Biochemist: A proline flanked by two histidines marks the site on our target, a bacterial ChrR-like cupin domain-containing protein.

The target sequence is: MAKNAIFIRTPEISWTPASSIYGESVLYNGKEIVFVKQLTNRLEQGKGVAYLIKLIPPESKIIRTVAVASSDEHVYILEGGYCYRNGEQRLFPGDYVLNPEGHPHAALVNIETVALVVCTGATDEVKEITVIEPKL

The starting minibinder is: MSDAERDAKVAREAAEMLEVIKAIIKEENLDLEDYADLGGGEEAENLMLKIMKRRGFSEEELEAFEKHYNKVFLGLLLESR

Modelled complex:
Amino acid sequence: MAKNAIFIRTPEISWTPASSIYGESVLYNGKEIVFVKQLTNRLEQGKGVAYLIKLIPPESKIIRTVAVASSDEHVYILEGGYCYRNGEQRLFPGDYVLNPEGHPHAALVNIETVALVVCTGATDEVKEITVIEPKL
Amino acid sequence: MSDAERDAKVAREAAEMLEVIKAIIKEENLDLEDYADLGGGEEAENLMLKIMKRRGFSEEELEAFEKHYNKVFLGLLLESR
């Protein structure tokens, strides 16, 4: 049981490829395109989970993630950002998203993106991670 | 009514509503992918409610849409690849 503050230097944590969590369905042409860094996991204490996510879209393509929030999900964009289907940037570093529990959502990225994700409970039910072409 | 029967009824109602909403999107000449990319929040729900009101949907039909909104929007997201 943690009794003290938890200090984490995130550059010292390795990125975990999403395929180790979700299997080969999240690969693109055999390549890893989604990675996570676990920061804290306090689910057993009813305090939720915090992690970093990195998405590395293939050149000129969009990673599209469809999920349903299992708890209130707070997202803070550190690098890159979300795009519209046509490739225009929609959200930028410093921007914030709240996905309330039960809320279905999609995130589209066409540039390398890093975000902090904090869930007040369980993490998203990921429905689909796909690579798509921009719609012009 | 058993829990299984209730769940089946809710699923059927949501599936029927999804087909209604898809037809509206087509008839309004909206782009399904652009609508889905509004993010599923209050903006997307309110836009559809406004369209449904304009098209003469009953209050009961509007309430059914609101009741099933999350399932309907998930369906739109999964169909809009």

How are variants judged?

Structural biologist: Every structure and outcome here is computed, with a model's assessment of the interface standing in for an experiment.

Biochemist: What happens with L to M at position 77 and S to A at position 80?

Structural biologist: Binder L77 rests against target V66, P104 and H105, while binder S80 hydrogen-bonds to target R64 and R85. The pair is predicted to stabilize the complex and becomes the running best. The methionine also reaches target A106, while the alanine only grazes the arginines. Better packing may help, but neither substitution is tested alone.

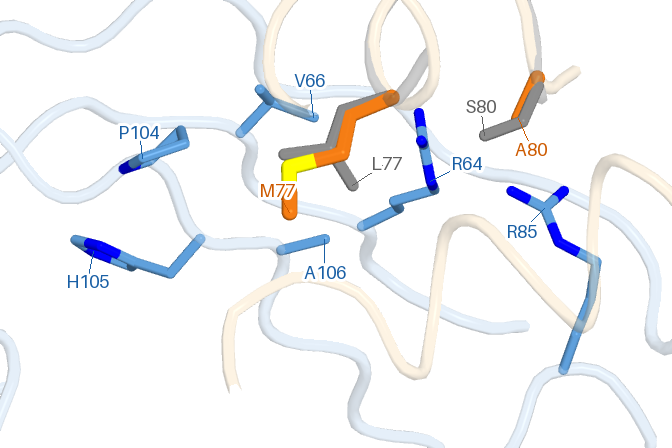
L to M at position 77 and S to A at position 80, with old side chains gray, new ones orange, and target residues including R64, P104 and A106 blue. Throughout, dashed lines are the polar contacts of just the one model drawn; the text counts only contacts that most of the models share.

Biochemist: Building on that, D to M at position 37?

Structural biologist: Binder D37 forms a salt bridge with target R85, makes a backbone hydrogen bond with R90 and touches L108. Predicted affinity is far lower. The variant cannot be placed reliably, perhaps because this arginine-rich patch needs a negative partner.

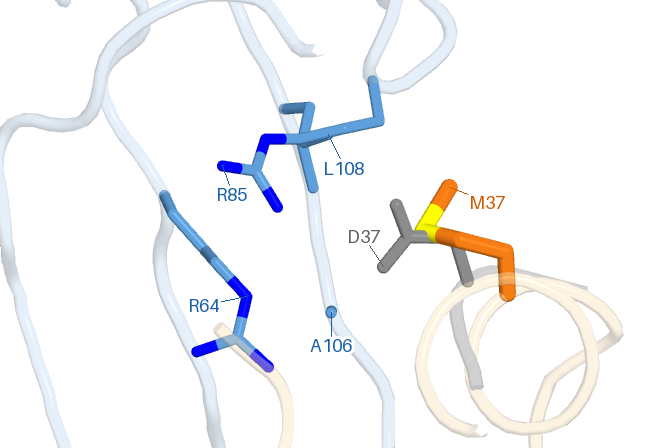
D to M at position 37, near target R64, R85 and L108.

Biochemist: And E to F at position 33 with D to N at position 34?

Structural biologist: Binder E33 lies against target R85 and pairs with K135; binder D34 skims both. This variant is predicted to diminish binding. The phenylalanine contacts both residues and the asparagine brushes R85. A hydrophobic ring may suit these charged surroundings poorly, though the effects are entangled.

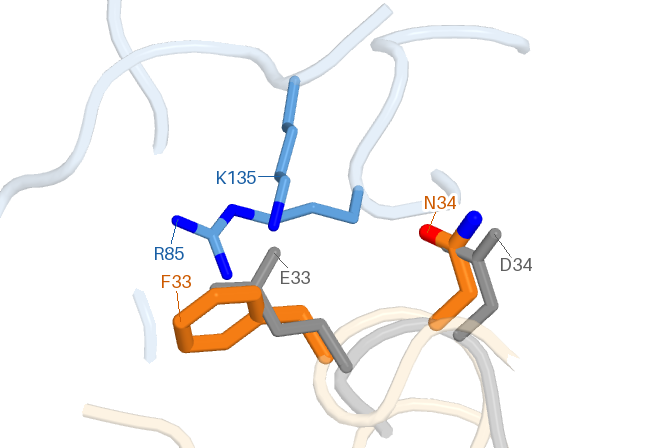
E to F at position 33 and D to N at position 34, beside target R85 and K135.

Biochemist: What about L to D at position 38?

Structural biologist: The leucine hardly reaches target R90. Predicted affinity is about the same. The aspartate meets target Y84 and forms a salt bridge with R90, but binder D37 loses its bond to that arginine, so gains may offset losses.

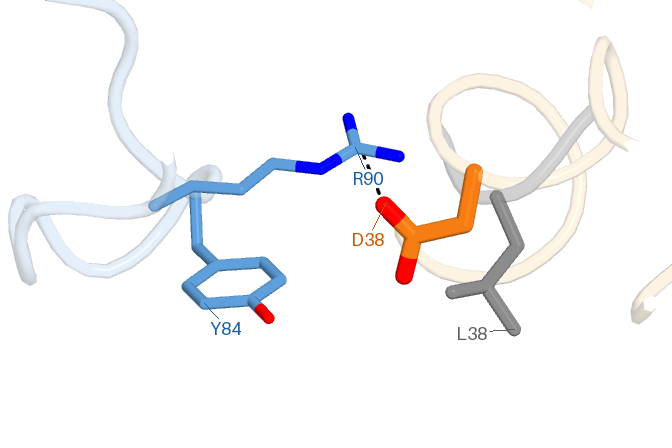
L to D at position 38, with target Y84 and R90.

Biochemist: D to T at position 37?

Structural biologist: Replacing the aspartate that engages target R85, R90 and L108 is predicted to destabilize the complex greatly. Threonine keeps the backbone bond and touches target Y84, but lacks the salt bridge, suggesting that charge matters here.

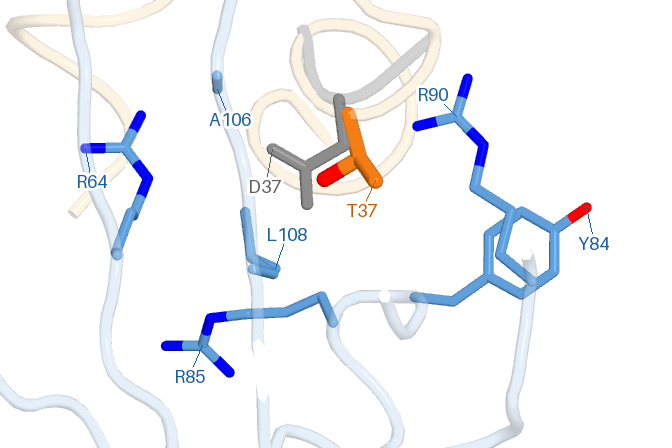
D to T at position 37, among target Y84, R85, R90 and L108.

Biochemist: D to S at position 37, together with R to E at position 81?

Structural biologist: Both original residues contact target R85, and binder R81 also pairs with target E128. Predicted affinity is much lower, with no trustworthy arrangement. Losing the aspartate and placing an acid near E128 could both contribute.

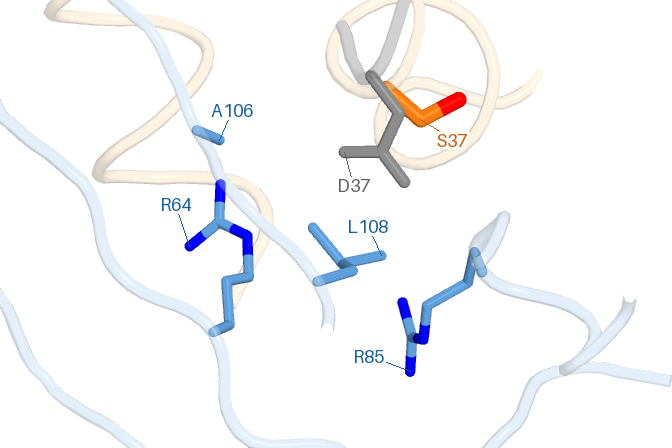
D to S at position 37, near target R64, R85 and L108.

Biochemist: How does G to S at position 41 fare?

Structural biologist: The binder's loop glycine just brushes target H103. Predicted binding is essentially unchanged. Serine finds no lasting partner, which may be why it matters little.

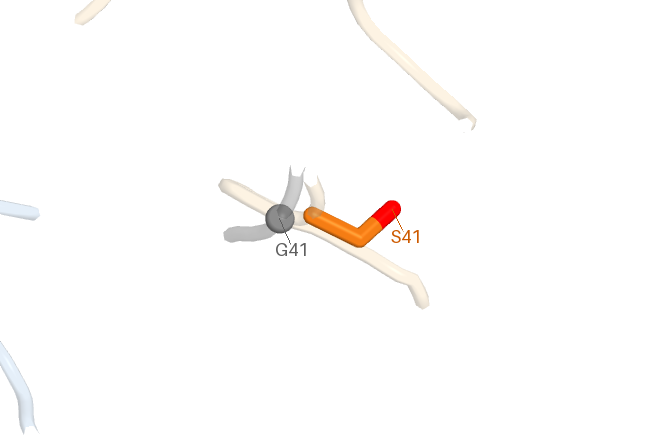
G to S at position 41, with no target residue close enough to draw.

Biochemist: D to Y at position 31?

Structural biologist: This loop aspartate forms a salt bridge with target K135. The substitution is predicted to diminish binding. Tyrosine only grazes the lysine, so the lost charge pair is the likely cost.

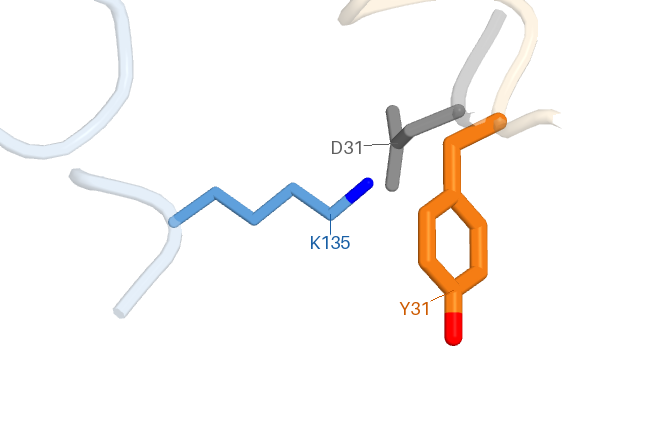
D to Y at position 31, beside target K135.

Biochemist: L to Y at position 74 with A to E at position 80?

Structural biologist: The leucine nestles against target V68, P104 and K127; the alanine skims target R64 and R85. The variant is predicted to destabilize the complex severely. No dependable placement emerges, so crowding by either larger side chain is only a guess.

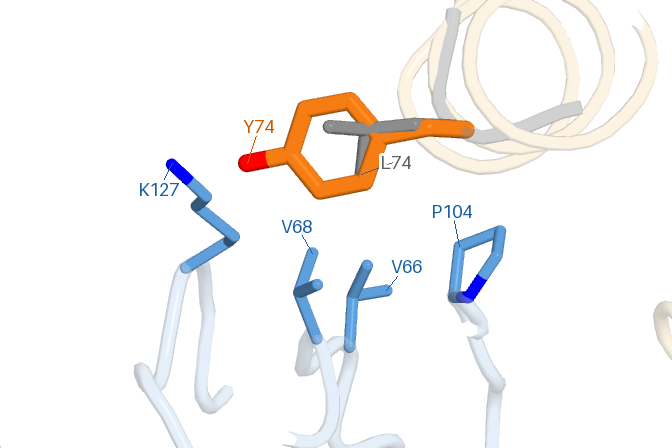
L to Y at position 74, laid onto the earlier design's pose, with target V68, P104 and K127.

Biochemist: Y to K at position 69?

Structural biologist: This tyrosine, in the binder's fourth helix, has no persistent target contact. Predicted affinity is higher, making this the running best. Lysine has no such contact either, so the contacts leave the gain unexplained.

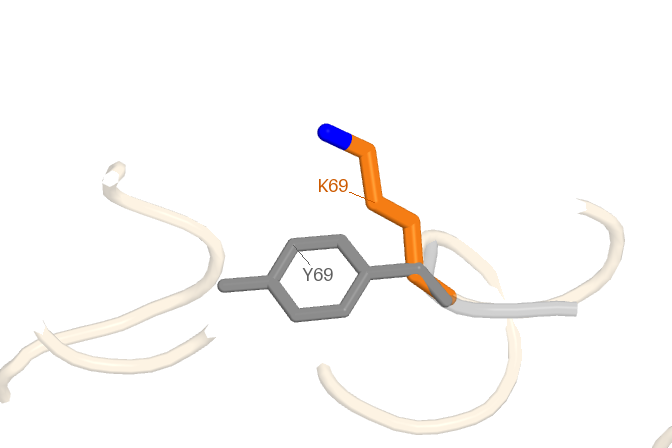
Y to K at position 69, with no target residue near enough to show.

Biochemist: From there, L to D at position 38 with E to S at position 61?

Structural biologist: The leucine now leans on target Y84, while the glutamate has no regular target partner. Predicted affinity holds level. The aspartate trades that packing for a salt bridge with target R90, plausibly an even exchange, and the serine stays unengaged.

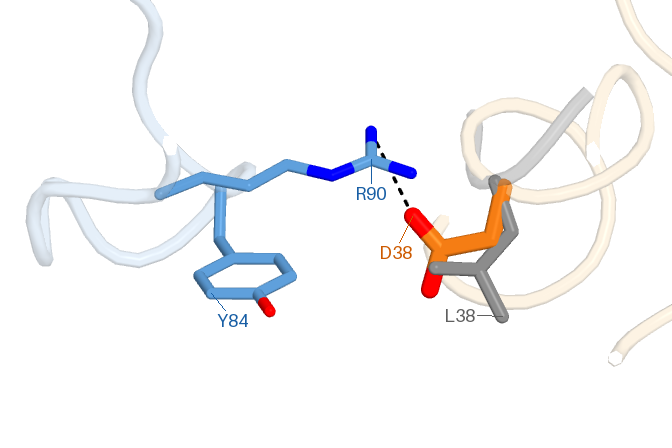
L to D at position 38, beside target Y84 and R90.

Biochemist: D to E at position 34?

Structural biologist: The aspartate makes only glancing contact with target R85 and K135. Modelled binding scarcely moves. Glutamate keeps the charge and still just brushes R85, consistent with a peripheral role.

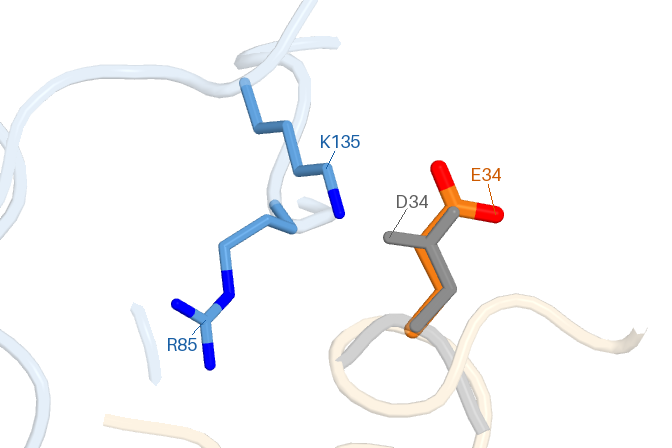
D to E at position 34, near target R85 and K135.

Biochemist: G to K at position 41 with A to M at position 80?

Structural biologist: The glycine grazes target H103, and the alanine now makes a backbone hydrogen bond with target R64. Together they are predicted to diminish binding sharply when replaced this way. Lysine settles against H103, but binder G40 loses its bond to that histidine, and methionine only skims target R64 and R85. Either bulkier residue might disturb the backbone's fit.

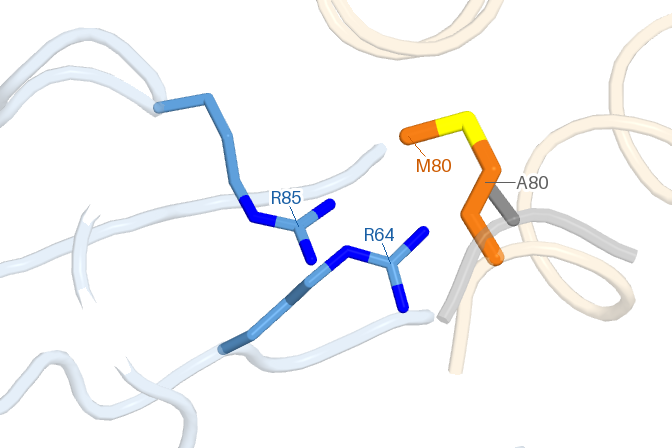
A to M at position 80, with target R64 and R85.

Biochemist: E to I at position 33?

Structural biologist: The glutamate touches target R85 and pairs with K135. Predicted affinity is lower. Isoleucine keeps only the R85 contact, and a nonpolar group probably sits poorly beside these charges.

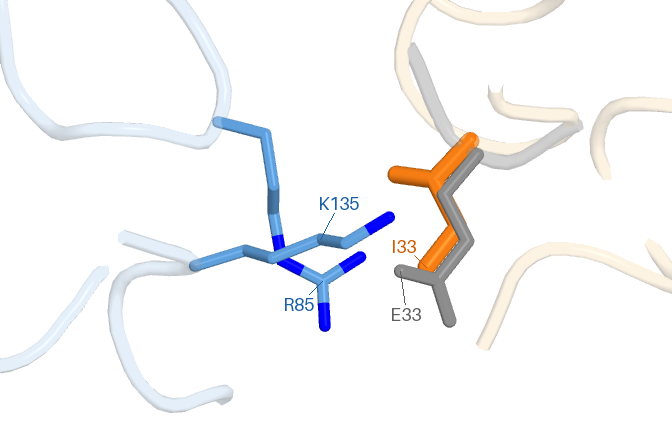
E to I at position 33, near target R85 and K135.

Biochemist: E to Q at position 33 with F to Y at position 73?

Structural biologist: The glutamate has those same partners, and the phenylalanine lightly touches target P104. The complex is predicted to be about as stable as before. Glutamine keeps the R85 contact without the salt bridge, and tyrosine still grazes P104. Polarity may suffice at binder position 33, unless the tyrosine or new contacts elsewhere compensate.

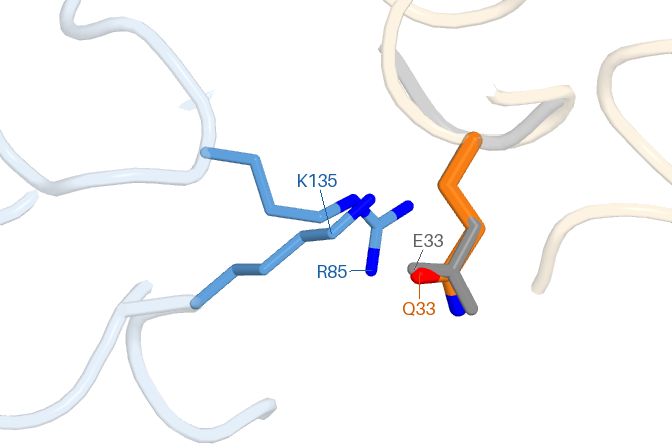
E to Q at position 33, beside target R85 and K135.

Biochemist: D to I at position 31 with M to K at position 77?

Structural biologist: The aspartate pairs with target K135, and the methionine covers target V66, P104 and H105. This variant is predicted to destabilize the complex strongly. Isoleucine loses the salt bridge, while the new lysine leaves P104 and touches target A106. The missing pair and a charge on a largely nonpolar patch may both hurt.

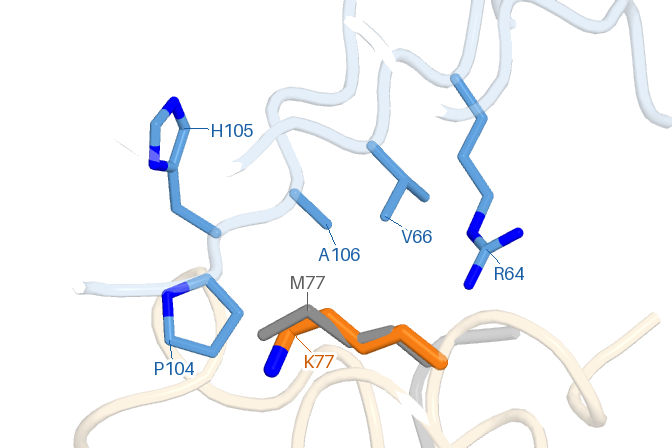
M to K at position 77, among target V66, P104, H105 and A106.

Biochemist: L to F at position 32 with D to Q at position 34?

Structural biologist: The leucine has no stable target contact, and the aspartate skims target R85 and K135. The pair is predicted to boost binding and becomes the running best. Neither new residue holds a target contact, so the cause is unclear and neither earns the credit alone.

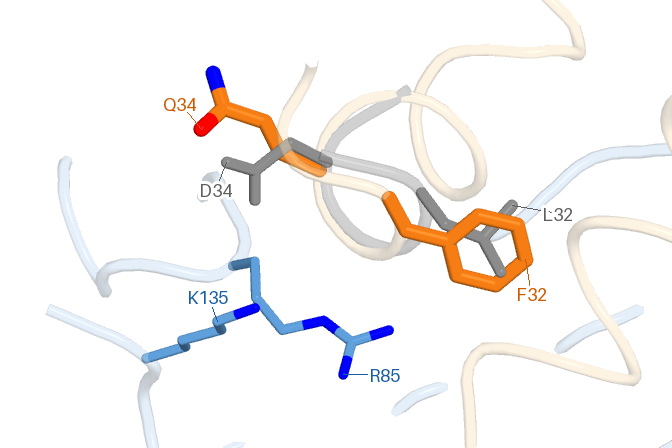
L to F at position 32 and D to Q at position 34, with target R85 and K135.

Biochemist: Which design is best overall?

Structural biologist: That one, carrying F32, Q34, K69, M77 and A80. Its interface is confidently modelled, and its predicted affinity is far higher than the starting design's.

Its sequence is: MSDAERDAKVAREAAEMLEVIKAIIKEENLDFEQYADLGGGEEAENLMLKIMKRRGFSEEELEAFEKHKNKVFLGLMLEAR

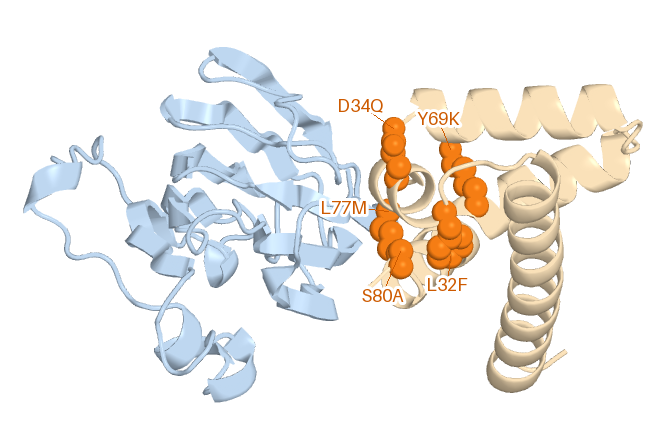
The whole final complex, with the target pale blue, the binder pale orange and side chains that differ from the start as orange spheres.

Biochemist: So what does this target want from a binder?

Structural biologist: The predictions favor charge pairs around a hydrophobic patch. Binder D37, which ends up paired with target R64 and R85, tolerates none of the replacements tried. Binder D31 and E33 face target K135, where an acid at 31 and an acidic or perhaps simply polar residue at 33 are favored. Binder R81 pairs with target E128.

Around target P104, the favored design places nonpolar L74 and M77, with binder N70 hydrogen-bonding to the backbone of target G102 and a small residue at binder position 80. Binder positions 34 and 38 accept some variety, and substitutions without direct contacts can raise predicted affinity.

The predictions argue against removing the binder's charge at 37 or putting hydrophobic residues at 31 or 33. They also disfavor tyrosine at 74, lysine at 41 or 77, bulk at 80 and an acid at 81, although those warnings rest on paired substitutions.